# Designing an antibody Fv against a response regulator

The starting design is an antibody Fv that sits with both its heavy chain (HC) and light chain (LC) against a response regulator transcription factor from Alphaproteobacteria. The target sequence may represent just one domain of that protein. Every structure and outcome here comes from prediction, and no binding has been measured.

Target: MKQTATRNGNRILIVDDDDDFRQILSQQMQLHEGFVATQVATAADALRESRNNSYDFIILDVGLPDMDGREACRVMRRNGVTTPIIMLTGADTEVDTILGLDSGANDYVTKPFRIEVLLARIRALDH

Starting design: VH: QVQLQQSAAELARPGASVKMSCKASGYTFTDHYMHWVKQRPGQGLEWIGYIRPGTGVTEYNQNFKDKTTLTADKSSSTAYMQLNSLTSEDSAVYYCARTRGNSGLDYWGQGTLVTVSA VL: DIVLTQSPASLAVSLGQRATISCRASESLDQYIYIVLNWFQQTPGQPPKLLIYGTSNLASGVPARFSGSGSGTDFSLNIHPMEEDDTAMYFCQQYWFKLATFGGGTKLEIK

In silico complex, binder last:
Amino acid sequence: MKQTATRNGNRILIVDDDDDFRQILSQQMQLHEGFVATQVATAADALRESRNNSYDFIILDVGLPDMDGREACRVMRRNGVTTPIIMLTGADTEVDTILGLDSGANDYVTKPFRIEVLLARIRALDH
Amino acid sequence: QVQLQQSAAELARPGASVKMSCKASGYTFTDHYMHWVKQRPGQGLEWIGYIRPGTGVTEYNQNFKDKTTLTADKSSSTAYMQLNSLTSEDSAVYYCARTRGNSGLDYWGQGTLVTVSA
Amino acid sequence: DIVLTQSPASLAVSLGQRATISCRASESLDQYIYIVLNWFQQTPGQPPKLLIYGTSNLASGVPARFSGSGSGTDFSLNIHPMEEDDTAMYFCQQYWFKLATFGGGTKLEIK
Repeated sequence: MKQTATRNGNRILIVDDDDDFRQILSQQMQLHEGFVATQVATAADALRESRNNSYDFIILDVGLPDMDGREACRVMRRNGVTTPIIMLTGADTEVDTILGLDSGANDYVTKPFRIEVLLARIRALDH
Repeated sequence: QVQLQQSAAELARPGASVKMSCKASGYTFTDHYMHWVKQRPGQGLEWIGYIRPGTGVTEYNQNFKDKTTLTADKSSSTAYMQLNSLTSEDSAVYYCARTRGNSGLDYWGQGTLVTVSA
Repeated sequence: DIVLTQSPASLAVSLGQRATISCRASESLDQYIYIVLNWFQQTPGQPPKLLIYGTSNLASGVPARFSGSGSGTDFSLNIHPMEEDDTAMYFCQQYWFKLATFGGGTKLEIK
């Protein structure tokens, strides 16, 4: 008897350099939405993954070690990536929200957040 | 071994600016956030903000947003904090401390004392 | 914004006994993904030193006589047995809600 069914064809790319946070978020996405997660720690790896593989959702941190995540999002969109992207930030200002949306992201979530908020944002984009 | 070496104590007049440094060694400078913390004599700790050294992305405590500017130089593995428009309220020890993501502030510099007097 | 209230402000404990320091958050930390509660020690003239991260994890080089616990709004740092070198200020910290907030501190000394 299988423990938990996974959602076939629901691949999520999680981009954040905090190893523990990525693991926690990956587990939450699997449990609640059935995503199969690929985890990367840098913008460079995220750009390579989005170029080489198809993803159904992308969770992208602004505070990456090698590139501002908003710029990485801009590059992805310029390269033809149409995948829904939710940006994560430690910032909480109206200016940071506007800059995140200018990047071509679909939504912008400030850390820390409740899991219910992120799930609601994902469901709103899952059409 | 990880070390954060801070610049020497500063004596300044009201209205002046000071810029202090925090030189990192023993780890890859761009892999961690660099935080700054204020402690007035005999008082608690007050978080100022952080910088992501690889990108220059910063975040400030609201109380310090107009007071401070955080910068970093990747080539010298050095973070900087500038304090502007100094008053006696700015007399304190200022610490740099690193973290990666949401982990704890695991290494701290020795502190830079700023004294503001007329 | 989350306010951290430490109690007591000052505590004297006999050598070899248990010291308990409390940190209360103004709202439950459990409602947020990955917000954490940390503890720091500071001896006079020294920078703060990380003791406990993520409520209960010992930082590198911290002796096992230190322990942390708690959830929701109520968190504790325990020291048992109390040793002379433990005379210091102790601060709790929440991380990632408004980025970082410290408690007001607890002075611990030998009775």

Numbering runs sequentially along each chain, without an antibody numbering scheme. Binder residues carry HC or LC, and unprefixed residues belong to the target.

The heavy chain lies along the target loop from G63 to D68. HC R52 forms a salt bridge with D17, and HC Y33 hydrogen-bonds to the backbone of G63. The light chain's CDR-L1 covers the loop from P112 to R114 and the helix bearing D20, F21 and I24, while CDR-L3 reaches K111, P112 and G90. Each round makes replacements in the baseline, the best design so far, and is judged against it.

1. What happens with LC Y32F and LC Y34L together? In CDR-L1, LC Y32 rests against P112, F113 and R114, while LC Y34 hydrogen-bonds to D18 and lies against D18, D20, F21 and I24. The variant ranks lower, and the baseline stays. Its placement on the target is too uncertain to read new contacts. Both replacements remove a hydroxyl, and leucine cannot hydrogen-bond to D18 through its side chain, but either change could be responsible.

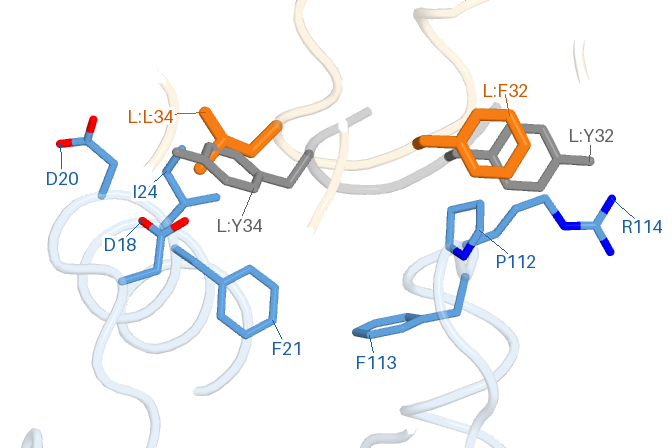
LC Y32F and LC Y34L are shown with D18, D20, F21, I24 and P112 to R114, with old side chains in gray, new ones in orange and target residues in blue. These views use one predicted model apiece and draw its polar contacts as dashes; some don't hold up in repeat predictions, and the text doesn't count them.

2. How does the design fare with LC I33M and LC Y34V? LC I33 touches I24 and F113 and shares a backbone-to-backbone hydrogen bond with F113, next to LC Y34 and its bond to D18. Predicted affinity decreases sharply, and neither replacement is kept. The model finds no reliable binding position. Valine lacks tyrosine's reach and hydroxyl, and flexible methionine may support the loop less well than isoleucine, though the two effects cannot be separated.

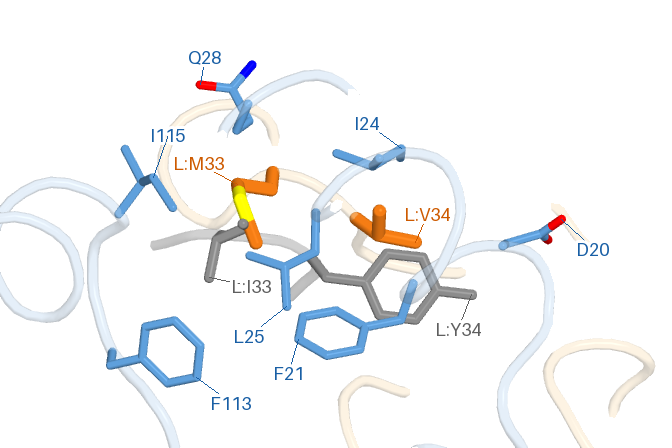
LC I33M and LC Y34V appear with D20, F21, I24, L25, Q28, F113 and I115.

3. What does LC Y34K do alone? The tyrosine it replaces spans acidic D18 and D20 and hydrophobic F21 and I24. The calculation disfavors the change, and it is dropped. Lysine forms a salt bridge with D20 and touches I24, but gives up D18 and F21. Elsewhere, HC Y33 gains a hydrogen bond to D17 and HC K65 pairs with D96, while HC R52 loses its bridge to D17. The new charge pairs apparently do not repay the lost ring contacts and the rearrangement around D17.

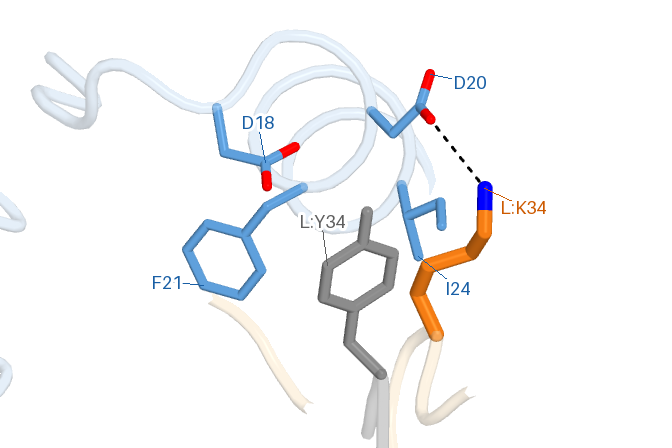
LC Y34K is drawn beside D18, D20, F21 and I24.

4. What follows from combining LC Y34S with LC W96Y? LC Y34 covers the patch from D18 to I24, and LC W96 in CDR-L3 leans on K111 and P112. The pair is predicted to be damaging, so the baseline is unchanged. Serine touches only F21, while the new tyrosine keeps K111 and P112 and adds F21. HC Y33 and LC K98 gain hydrogen bonds to D17 and the G63 backbone, respectively. Serine is probably too short to cover what tyrosine did, although the other replacement may contribute.

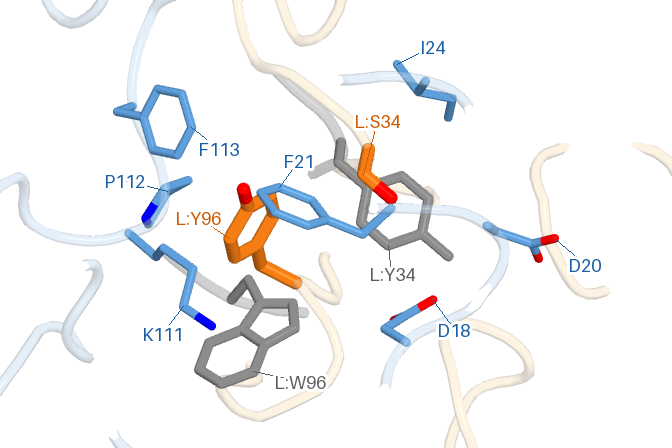
LC Y34S and LC W96Y are shown with D18, D20, F21, I24 and K111 to F113.

5. How do HC R52K and HC G54Y affect the interface? In CDR-H2, HC R52 bridges to D17 and lies along L64 and P65, whereas HC G54 only grazes P65. This variant ranks far lower and is set aside. No dependable pose emerges. Lysine keeps the charge but lacks arginine's flat, multiply hydrogen-bonding end, and a bulky ring in place of glycine could strain the turn. Either might unsettle the loop.

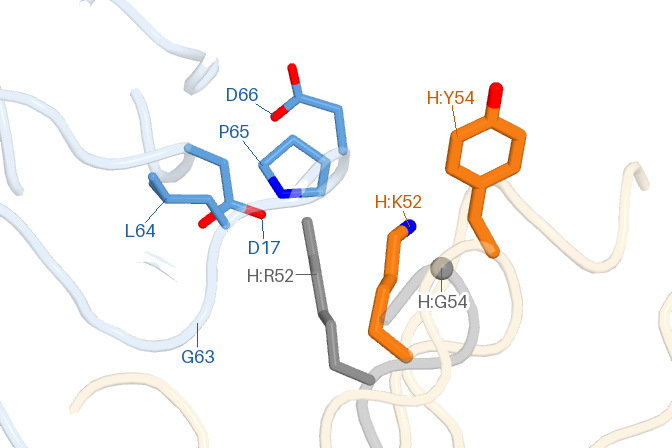
HC R52K and HC G54Y are pictured with D17 and G63 to D66.

6. What is the effect of HC D31L with LC Y34R? HC D31 in CDR-H1 has no lasting contact with the target, while LC Y34 bonds to D18 and covers D20, F21 and I24. Predicted affinity decreases, and the baseline stands. Leucine reaches P65, and arginine forms salt bridges with D18 and D20 and touches F21, but no longer I24. As in round 3, charge pairing seems a poor trade for this tyrosine, though the leucine's share is unknown.

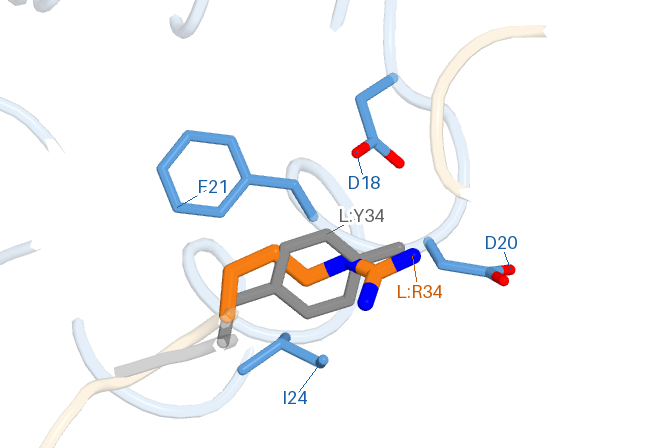
LC Y34R is shown against D18, D20, F21 and I24.

7. What comes of HC V57Y? This CDR-H2 valine sits against D68. The replacement is predicted to be tolerated, ranking about level with the baseline, and is not carried forward. Tyrosine lies against V62 and G63 instead, and HC Y33 gains a hydrogen bond to D17. There appears to be room for a ring, which here trades one contact area for another.

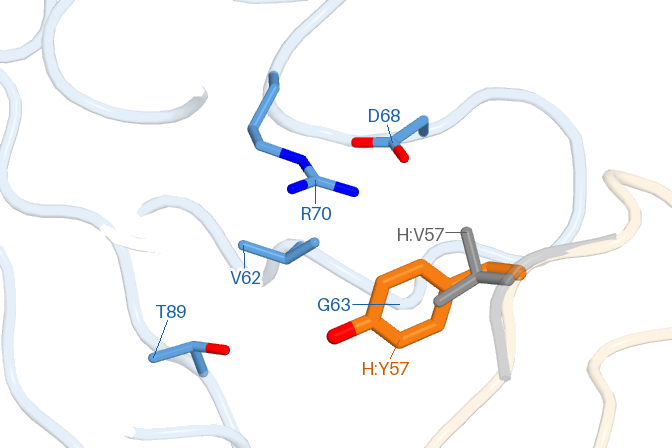
HC V57Y is drawn with V62, G63, D68, R70 and T89.

8. How does the calculation treat HC Y50F with LC K98R? Neither HC Y50 in CDR-H2 nor LC K98 in CDR-L3 touches the target consistently. Predicted affinity increases, and both replacements enter the baseline. The phenylalanine still makes no regular contact, but arginine forms a salt bridge with D61 on a target strand, despite approaching the like charge of K111. Arginine's longer reach may explain the gain. An indirect effect of removing the HC Y50 hydroxyl is also possible, since neither change is tested alone.

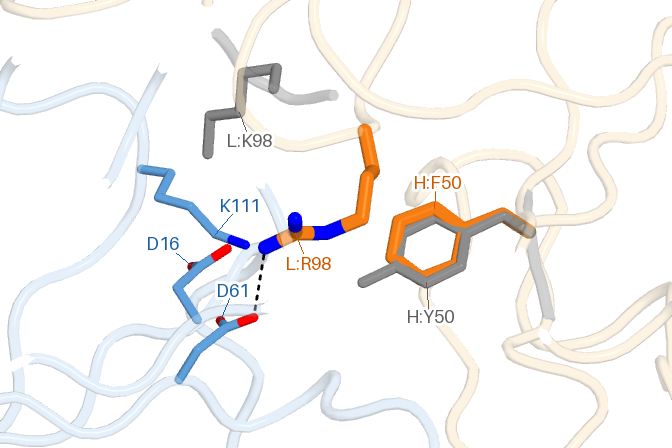
HC Y50F and LC K98R are shown with D16, D61 and K111, with the old binder laid onto the new pose.

9. What does HC G101V change? This CDR-H3 glycine just brushes D18. The variant ranks lower, and glycine stays. Valine makes no more of the contact, and LC Y34 loses its hydrogen bond to D18. The branched side chain may disturb the local geometry that lets that bond form.

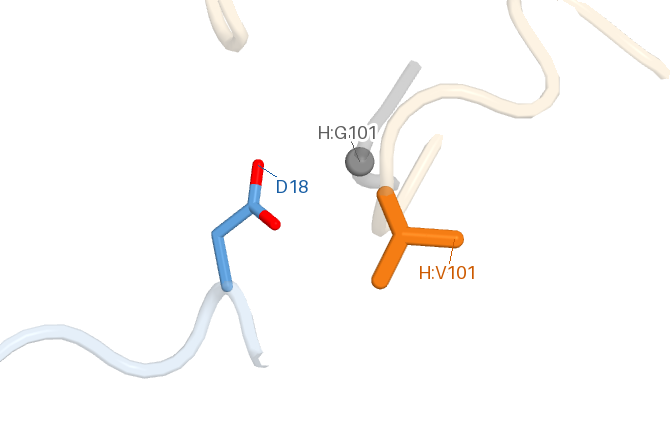
HC G101V appears next to D18.

10. What results from HC T55S? The CDR-H2 threonine rests on D66 and M67. The replacement is predicted to be advantageous and joins the baseline. Serine retains M67, hydrogen-bonds to the backbone of L64 and makes a backbone-to-backbone bond with P65. Losing a methyl group while keeping the hydroxyl probably lets the two loops fit more closely.

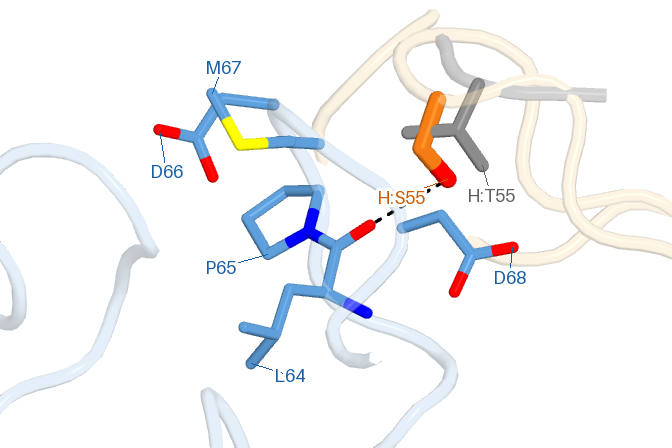
HC T55S is shown along the target loop from L64 to D68.

11. What happens with HC R52S? The arginine pairs with D17 and lies across L64 and P65. The calculation strongly disfavors the replacement, which is discarded. Serine hardly reaches L64 or P65, and the salt bridge is gone. New hydrogen bonds from HC Y33 to D17 and from HC N102 to D20 do not compensate. This single change suggests that the site needs arginine's length, its charge or both.

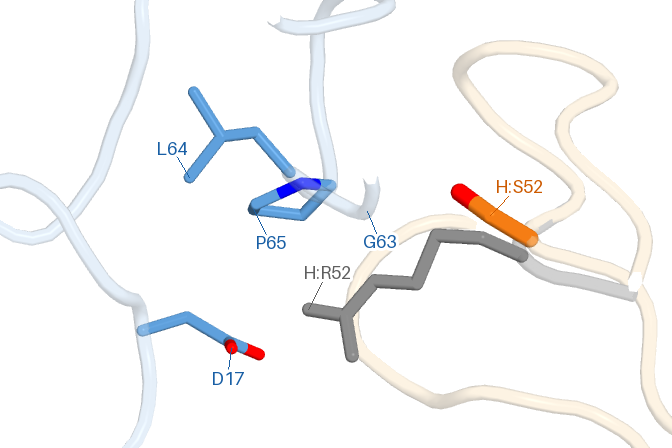
HC R52S is pictured with D17, G63, L64 and P65.

12. How do HC G54L and LC F97I fare together? HC G54 skims P65 and D66, and LC F97 in CDR-L3 lies against K111. The pair is predicted to be severely damaging, and the baseline holds. Leucine settles on P65, and isoleucine contacts F21 instead of K111. HC S55 shifts from M67 to D66, while HC Y33 and LC R98 both gain bonds to D17. These contacts do not explain so large a decline. Lost glycine flexibility or the missing ring against K111 could be the cause.

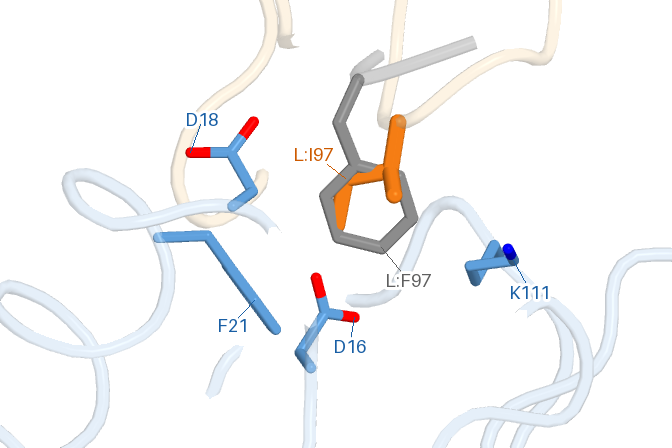
LC F97I is drawn with D16, D18, F21 and K111.

13. What does HC V57Y do alongside LC W96P? In this baseline, HC V57 touches V62, G63 and D68, and LC W96 contacts F21, K111, P112 and F113. The variant ranks higher and becomes the baseline, with both replacements. Tyrosine lies against V62, G63 and R70, while proline has no stable target contact. LC I33 extends to Q28, and HC S55 loses its bond to L64. The contacts alone do not account for the gain, though proline may steady CDR-L3 in a useful shape. HC V57Y is neutral in round 7, but on a different baseline, so neither replacement can take sole credit.

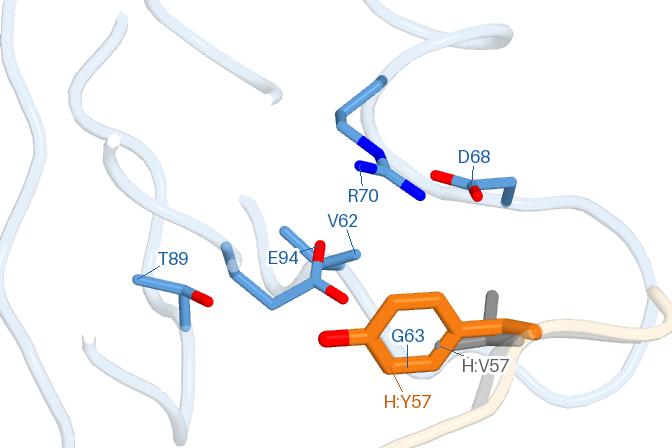
HC V57Y is shown with V62, G63, D68, R70, T89 and E94.

14. What is the result of HC Y33V with HC R52Y? Both original residues now hydrogen-bond to the G63 backbone, and HC R52 also bridges to D17 and lies along G63, L64 and P65. Predicted affinity decreases steeply, and the pair is not kept. The model cannot place this variant with confidence. Removing the HC Y33 hydroxyl and the HC R52 charge together probably weakens the hold on this loop.

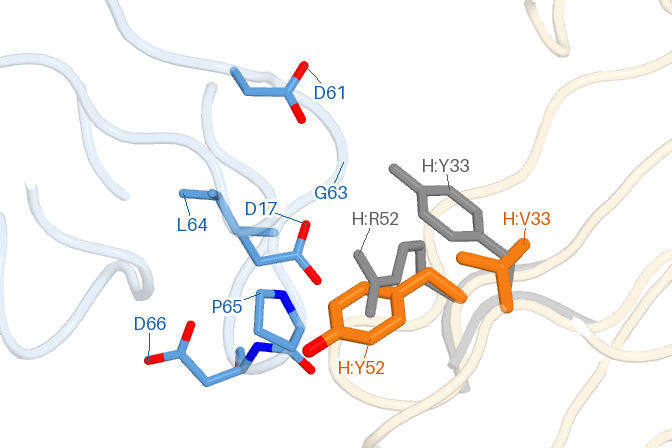
HC Y33V and HC R52Y appear with D17, D61 and G63 to D66, with the variant laid onto the earlier design's pose.

15. What does HC R52Y do by itself? Again the starting point is an arginine engaging D17 and the stretch from G63 to P65. The variant ranks far lower, leaving the baseline as it is. Tyrosine hydrogen-bonds to D17 and touches L64 and P65, but the salt bridge disappears, as do the bonds to G63 from this position and from HC Y33. Bulk and a neutral hydrogen bond appear unable to stand in for arginine.

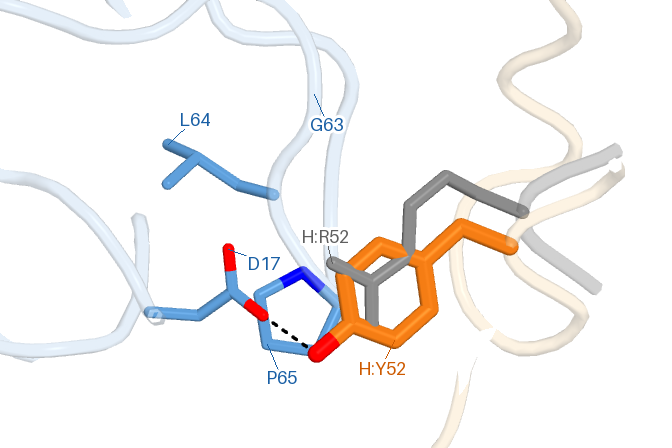
HC R52Y is shown with D17, G63, L64 and P65.

The best design overall comes from round 13 and carries HC Y50F, HC T55S, HC V57Y, LC W96P and LC K98R. It ranks far higher than the start, and its interface is predicted with confidence. Some contacts shift along the way: HC S55 now simply rests on M67, and LC R98 lies against G90, without its earlier bridge to D61.

Final design: VH: QVQLQQSAAELARPGASVKMSCKASGYTFTDHYMHWVKQRPGQGLEWIGFIRPGSGYTEYNQNFKDKTTLTADKSSSTAYMQLNSLTSEDSAVYYCARTRGNSGLDYWGQGTLVTVSA VL: DIVLTQSPASLAVSLGQRATISCRASESLDQYIYIVLNWFQQTPGQPPKLLIYGTSNLASGVPARFSGSGSGTDFSLNIHPMEEDDTAMYFCQQYPFRLATFGGGTKLEIK

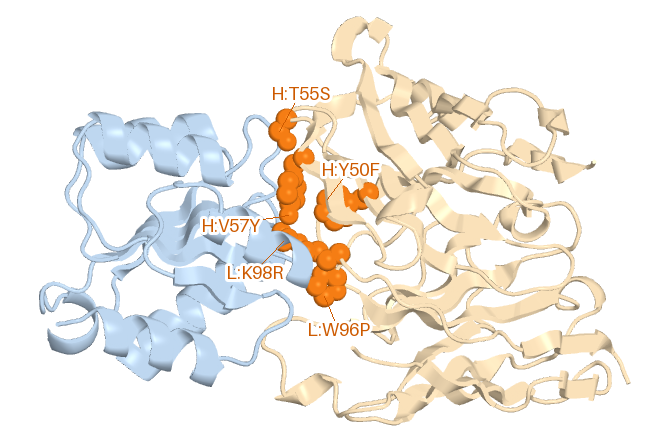
The whole final complex is shown with the target in pale blue, the binder in pale orange and the side chains that differ from the start as orange spheres.

For this target, the predictions favor a binder that combines hydrogen bonding with broad side-chain contact at two main sites. One is D17 and the stretch from G63 to P65, which calls for arginine at HC 52, supported by the HC Y33 bond to G63. The other is the mixed acidic and hydrophobic patch of D18, D20, F21 and I24, where tyrosine at LC 34 is preferred to every alternative tried. Beside it, LC Y32 and LC I33 cover the loop from P112 to R114, and LC F97 lies on K111.

Around these sites, the calculation favors a small hydroxyl side chain at HC 55. It also favors HC F50 with LC R98 and HC Y57 with LC P96, though only as pairs. It disfavors valine at HC 101, and both variants with a bulky residue at HC 54 rank far lower, albeit with other changes present. Above all, the predictions advise against giving up HC R52, or trading the ring of LC Y34 for a smaller or positively charged side chain, even when new salt bridges appear.